Client: The target is an HD domain-containing protein from Gammaproteobacteria, possibly one domain of it. Target sequence: DQYRHLAEDPLCIELALWAHDVIYDPRASDNEARSADWFAQQFADSILTNSQRARVHELILATIHPHPHTDPDMALLQDIDLSILGADAELYDRYEGWIRQEYKFVPEAGFRKGRSTVLRSFLDQDVIYHTAELRERLEMLARDNLSRALGKLSEG
The binder is a 93-residue minibinder. Starting sequence: SRRRRRDDDDDDDDEDDRELRRRLLRRLRKLVAKAKRKNGDGTLSHATQKEFVQILAEAFTAGSAEFARDFLDEAVEIFLRFFRYGPLLLLRQ
Structures and effects here are computed, not measured: they are what a structure prediction model leads us to expect, and real binding may differ.
The first candidate carries three mutations, Thr43Asp, Leu90Glu and Gln93Leu. In the baseline, loop residue Thr43 packs against the target's Trp98, Leu90 on helix 4 against its Trp18, and Gln93 near the chain end only grazes its Tyr24. Can I order this one without worrying about losing binding?

Consultant: Yes, predicted binding should hold steady, so the baseline stays as it is. Asp43 and Leu93 make no steady contact with the target, and Glu90 only brushes its Ser83. Perhaps the contacts given up matter little in this pose, though three changes together can also mask one another.

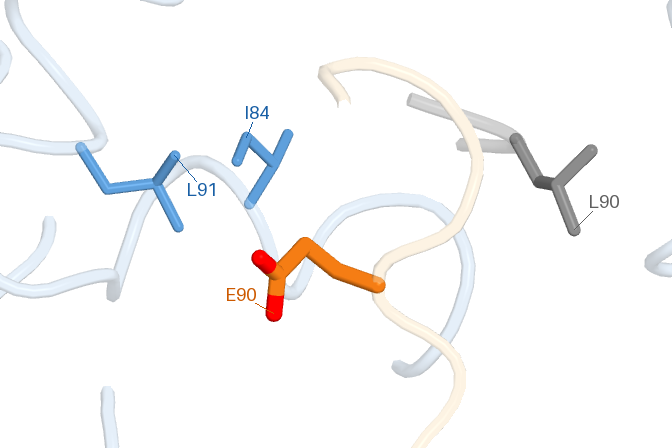
Leu90Glu with the target's Ile84 and Leu91 in blue, the old side chain in gray and the new one in orange, the old binder being laid onto the new pose. These views use one predicted model apiece and draw its polar contacts as dashes; the text follows the consensus of the predictions, so the two can differ.

Client: Next is a single mutation, Val76Thr. Val76 sits on helix 3 and packs against the target's Trp18. Assuming the variant were built, would it beat the baseline?

Consultant: Most likely, yes; the model favors it, and it becomes the new baseline. Thr76 still packs on the target's Trp18 and adds a hydrogen bond to it. Threonine is close to valine in size but carries a hydroxyl, which may be the benefit. The pose also shifts, so that reason is tentative.

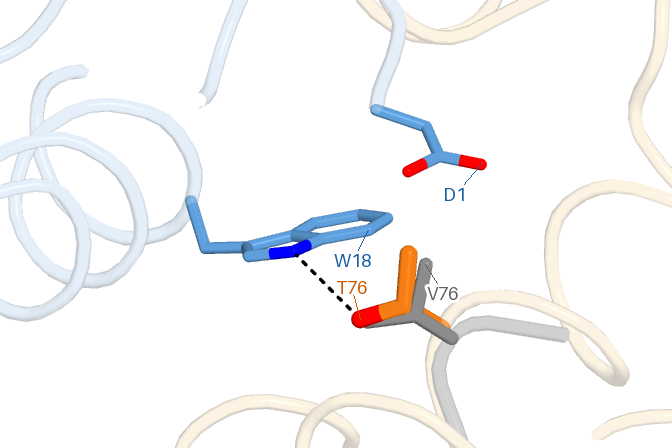
Val76Thr beside the target's Asp1 and Trp18.

Client: Arg92Tyr, alone. Arg92, on helix 4, forms a salt bridge with the target's Glu14 but also lies near its Arg4, a like charge. Gain, loss or no change?

Consultant: No change expected, and the baseline stands. Tyr92 merely grazes the target's Asp1. However, the binder's Arg69 now makes a salt bridge with the target's Glu14, while sitting close to Arg4 itself. That substitution of one arginine for another may be why little is lost.

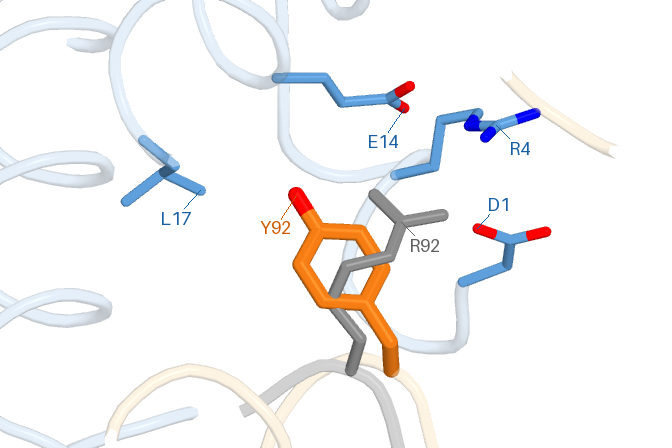
Arg92Tyr near the target's Asp1, Arg4, Glu14 and Leu17.

Client: Gln54Ala, alone. Gln54 is on helix 2 and packs against the target's Trp38. Can I order it without worrying about losing binding?

Consultant: Yes, binding is predicted to hold steady, with no change of baseline. Ala54 still packs on the target's Trp38. The longer, polar glutamine seems not to be needed for that contact.

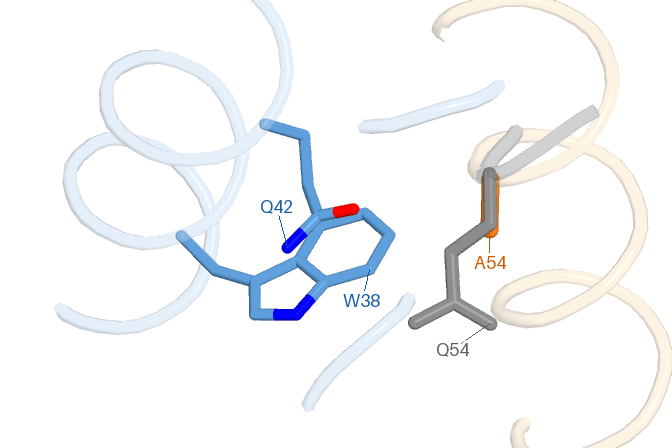
Gln54Ala facing the target's Trp38 and Gln42.

Client: Three together: Ala57Ile, Gly86Asn and Leu91Gln. Ala57, on helix 2, packs against the target's Gln42 and Phe43. Gly86, at the start of helix 4, has no steady contact, and Leu91, further along that helix, packs on the target's Ile80. Would this candidate beat the baseline?

Consultant: Probably not; it is expected to fall far short, and the baseline is kept. Ile57 keeps its contacts and adds the target's Trp38, and Asn86 grazes Asp21, but Gln91 touches nothing steadily. The pose shifts, and the binder's His46 and Thr61 lose their contacts with the target's Glu102 and Asp45. A polar side chain replacing greasy Leu91 may contribute, but the three changes can't be separated.

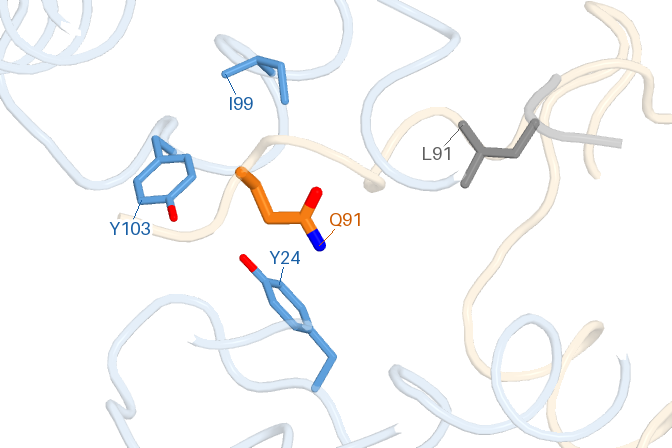
Leu91Gln with the target's Tyr24, Ile99 and Tyr103, the old binder laid onto the new pose.

Client: Gln49Met, by itself. Gln49, on helix 2, packs on the target's Trp18 and hydrogen-bonds to that residue's backbone and to Asp21. Gain, loss or no change?

Consultant: A loss is predicted, so the baseline remains. Met49 still packs on the target's Trp18, but both hydrogen bonds are gone, and the binder's Val53 no longer reaches the target's Phe43. Methionine's side chain is nonpolar and can't replace those polar contacts, which is the likely reason.

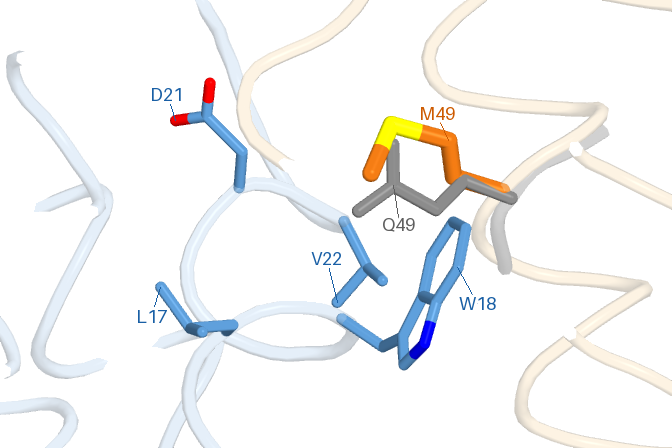
Gln49Met among the target's Leu17, Trp18, Asp21 and Val22.

Client: Thr43Ala, Tyr85Pro and Gln93Tyr. Thr43 packs on the target's Trp98. Tyr85, in the loop before helix 4, packs on the target's Leu91 and Trp98, and Gln93 grazes its Asp1 and Gln2. Can I order this without worrying about losing binding?

Consultant: No, binding likely drops in the model, and the baseline stays. Ala43 and Pro85 have no steady contact, while Tyr93 finds the target's Phe122 in a shifted pose. The binder's Leu91 also comes off the target's Ile80. Losing the aromatic Tyr85 is a plausible cause, but it isn't isolated here.

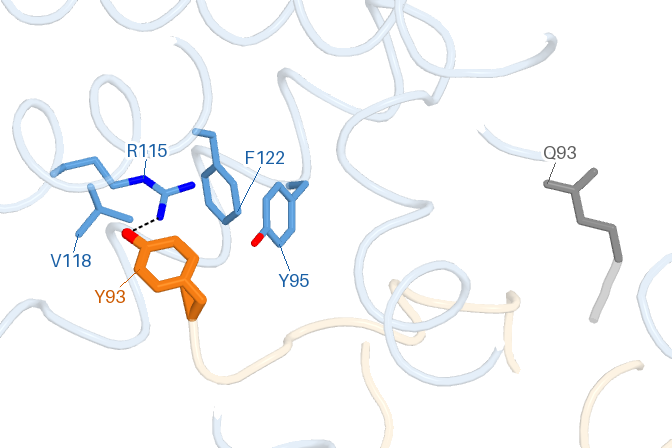
Gln93Tyr near the target's Tyr95, Arg115, Val118 and Phe122, the old binder laid onto the new pose.

Client: Phe60Ile, Thr61Gln and Gly86Phe. Phe60, on helix 2, packs among the target's Leu11, Phe43, Ile47 and Leu48 and shares a backbone hydrogen bond with Ile47. Its neighbor Thr61 packs on the target's Asp45, and Gly86 has no steady contact. Would this one beat the baseline?

Consultant: Probably not; a large loss is predicted, so the baseline is unchanged. Ile60 keeps the backbone bond and packs on the target's Leu15, Phe43, Ser46 and Leu48, but leaves Leu11. Gln61 keeps Asp45, and Phe86 finds no partner. The pose shifts, and Thr76 loses its hydrogen bond to the target's Trp18. Isoleucine may fill the greasy pocket less well than phenylalanine, but the other two changes could share the blame.

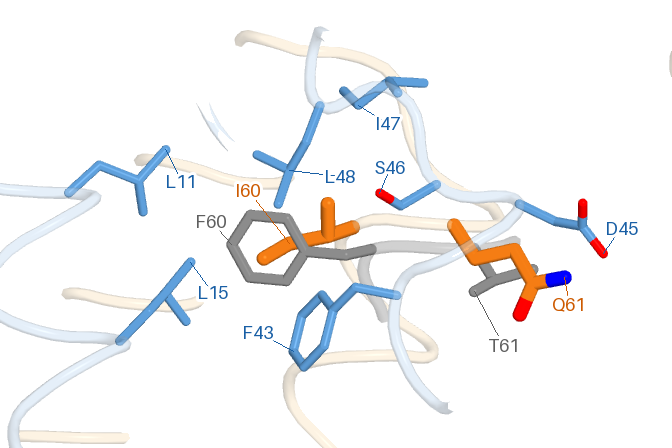
Phe60Ile and Thr61Gln with the target's Leu11, Leu15, Phe43, Asp45, Ser46, Ile47 and Leu48.

Client: Thr43His, Gly86Pro and Arg92Tyr. As before, Thr43 packs on the target's Trp98, Gly86 has no steady contact, and Arg92 pairs with the target's Glu14 while crowding its Arg4. Gain, loss or no change?

Consultant: A gain is predicted, and this candidate becomes the baseline. His43 still packs on the target's Trp98, now joined by the binder's Asp41. Pro86 packs on the target's Ile84, with a hydrogen bond from its backbone to Ser83. Tyr92 hydrogen-bonds to Arg4, and Arg69 takes over the salt bridge to Glu14. Since Arg92Tyr alone was even, the gain probably needs His43, Pro86 or the combination.

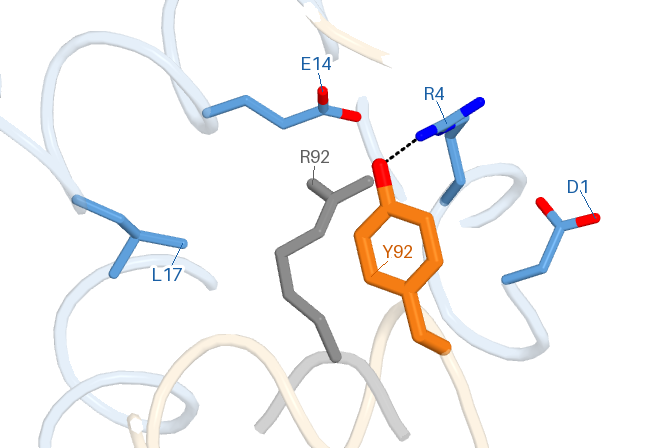
Arg92Tyr near the target's Asp1, Arg4, Glu14 and Leu17, in the candidate that also carries Thr43His and Gly86Pro.

Client: Gln49Lys, Glu77Arg and Pro87Ala. Gln49 has its packing on the target's Trp18 and its hydrogen bonds to Trp18 and Asp21. Glu77, on helix 3, has no steady contact, and Pro87, on helix 4, lightly touches the target's Leu17, Ile80, Asp81 and Ser83. Can I order it without worrying about losing binding?

Consultant: Yes, predicted binding should hold steady; the baseline is retained. Lys49 packs on the target's Trp18 and forms a salt bridge with Asp21. Arg77 pairs with the target's Asp1 but sits near Arg4, and Ala87 packs on Leu17 and Ile80. Against that, Arg69 loses its salt bridge to Glu14 and Thr61 its contact with Asp45, so gains and losses may cancel.

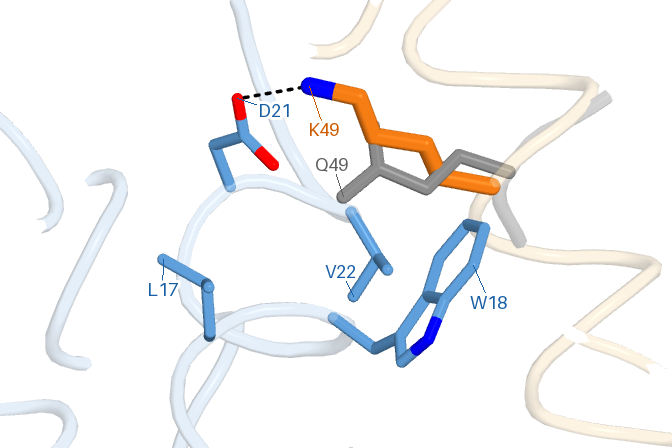
Gln49Lys among the target's Leu17, Trp18, Asp21 and Val22.

Client: Asp73Ala, alone. Asp73, on helix 3, forms a salt bridge with the target's Arg4 but lies close to Glu14, a like charge. Would it beat the baseline?

Consultant: Probably not; they'd be even by prediction, and the baseline holds. Ala73 has no steady contact. Removing the aspartate gives up an attraction and a repulsion at once, which may balance. Arg69 and Tyr85 also lose contacts with the target, so the even result isn't fully explained.

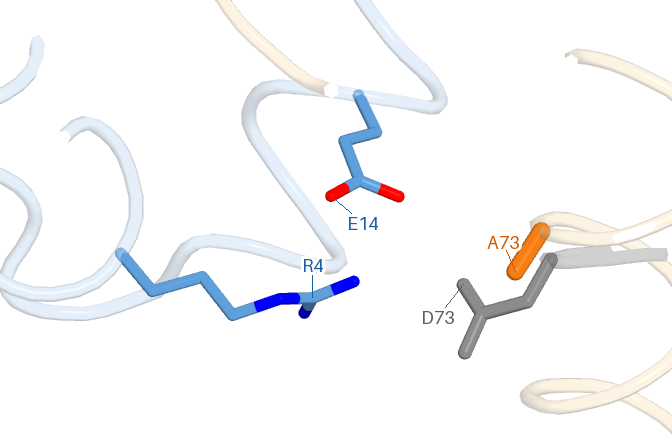
Asp73Ala beside the target's Arg4 and Glu14.

Client: Leu44Val, Ala65Pro and Leu91His. Leu44, in the loop before helix 2, grazes the target's Trp18, and Ala65, on helix 3, grazes Ile47. In this baseline Leu91 packs on the target's Tyr3 and Glu14, with a backbone hydrogen bond to Asp1. Gain, loss or no change?

Consultant: A loss is predicted, and the baseline stays put. Val44 and His91 have no steady contact, while Pro65 packs on the target's Ile47. The pose shifts, and Thr76 again loses its hydrogen bond to Trp18. Losing greasy Leu91 may hurt, and proline within a helix can disturb it; the candidate doesn't tell these apart.

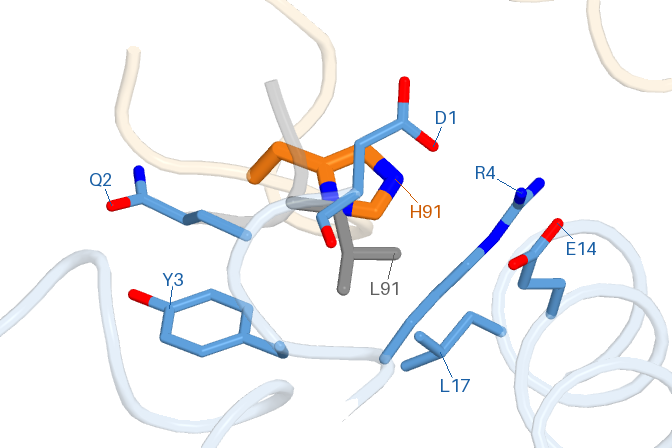
Leu91His near the target's Asp1, Gln2, Tyr3, Arg4, Glu14 and Leu17.

Client: Val53Arg, Arg84Asn and Leu91Trp. Val53, on helix 2, packs among the target's Trp18, Trp38 and Phe43. Arg84, in the loop before helix 4, packs on the target's Leu91 near its like-charged Arg94. The binder's Leu91 has the contacts just described. Can I order it without worrying about losing binding?

Consultant: No, binding likely drops, and by a large margin in the model; the baseline is kept. Yet new contacts abound: Arg53 forms a salt bridge with the target's Asp21, Asn84 packs on Trp98, and Trp91 spreads over residues including Tyr3, Pro10 and Ile13. Meanwhile His46 and Gln49 lose hydrogen bonds to the target. Bulky, charged Arg53 may crowd a greasy site, but the contacts alone don't settle it.

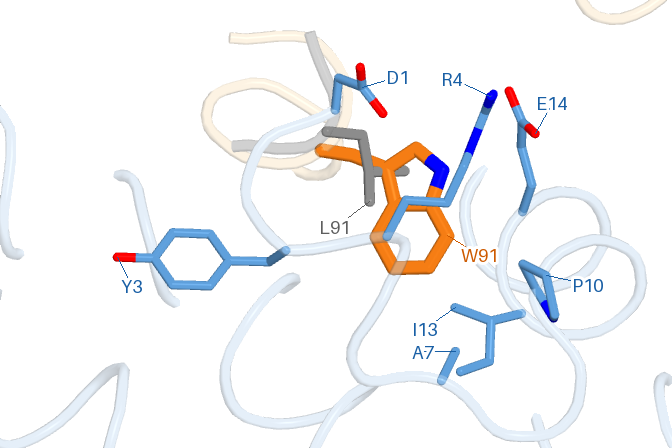
Leu91Trp with the target's Asp1, Tyr3, Arg4, Ala7, Pro10, Ile13 and Glu14.

Client: Asp8Pro, alone. Asp8 is on helix 1, with no steady target contact. Would it beat the baseline?

Consultant: Probably not; the two are predicted to be even, so the baseline remains. Pro8 doesn't touch the target either, which fits the result. Small contacts made by Arg84 and Pro86 disappear without an evident cost.

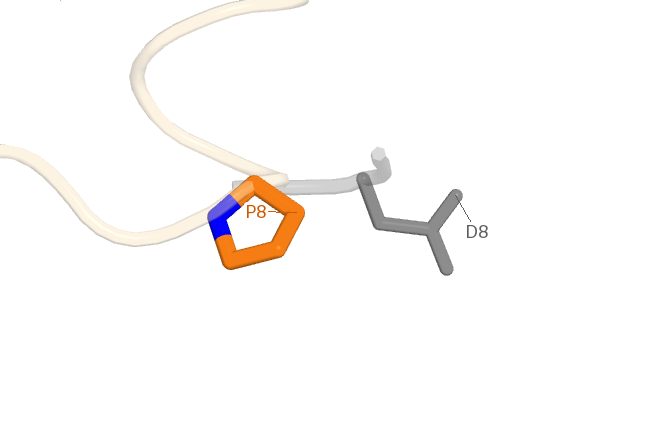
Asp8Pro, with no target residue close enough to be drawn and the old binder laid onto the new pose.

Client: Glu15Ala, Arg21Phe and Gln49Lys. Glu15 and Arg21, on helix 1, have no steady target contact; Gln49 has its packing and hydrogen bonds at the target's Trp18 and Asp21. Gain, loss or no change?

Consultant: A gain is predicted, and this becomes the baseline. Lys49 packs on the target's Trp18 and forms a salt bridge with Asp21, opposite charges that suit each other. Ala15 and Phe21 still touch nothing on the target. Asp41 now pairs with Arg94, though Asp73 loses Arg4. Lys49 was also in an even candidate, so it can't be given sole credit, and the contacts don't show what the helix 1 changes add.

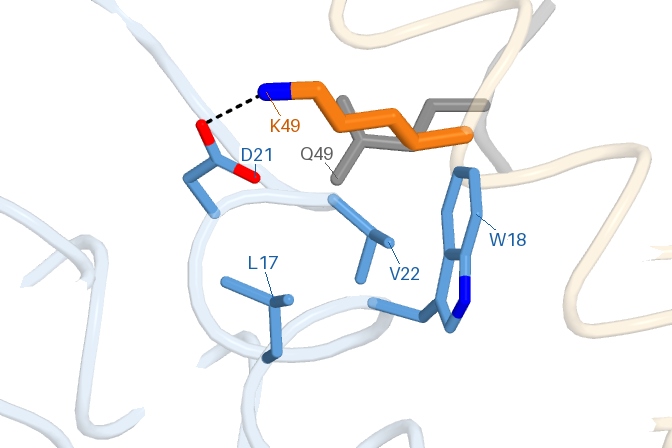
Gln49Lys among the target's Leu17, Trp18, Asp21 and Val22, in the candidate that also carries Glu15Ala and Arg21Phe.

Client: Which design is the overall best?

Consultant: That last one, predicted to be far better than the start, with a confidently modelled interface. It combines Glu15Ala, Arg21Phe, Thr43His, Gln49Lys, Val76Thr, Gly86Pro and Arg92Tyr. Final sequence: SRRRRRDDDDDDDDADDRELFRRLLRRLRKLVAKAKRKNGDGHLSHATKKEFVQILAEAFTAGSAEFARDFLDEATEIFLRFFRYPPLLLLYQ

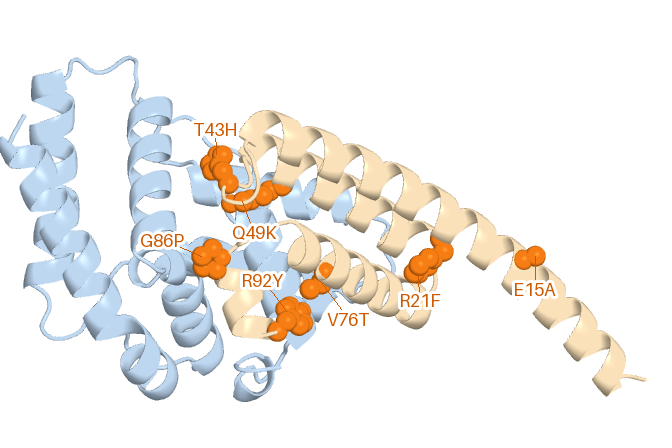
The whole final complex, target in pale blue and binder in pale orange, with side chains that differ from the start as orange spheres.

Client: So what does this target want from a binder?

Consultant: The predictions favor a greasy helix 2 with polar contacts at its edge. Phe60 fills the pocket around the target's Leu11, Phe43 and Leu48, and Val53 packs between Trp18, Trp38 and Phe43. Keep the first large and aromatic and the second small and nonpolar; their replacements came in poor candidates, though never alone.

Position 49 needs a polar or positive side chain near the target's Asp21: glutamine or lysine serves, while methionine alone is worse. At 76, threonine alone beats valine, although its contact with Trp18 is not among those in the final pose. Histidine at 43 and proline at 86 appear together in a predicted gain, so their shares are unknown.

On helix 4, keep Leu91. Glutamine, histidine and tryptophan there all came in losing candidates, always with other changes. Keeping Tyr85 is also prudent, on similarly mixed evidence. Positions 54, 73 and 92 look forgiving: alanine at the first two and tyrosine at the third are each even alone.

Avoid burying charge among the target's aromatics, stripping polar groups near Asp21, or judging a design by how much it touches.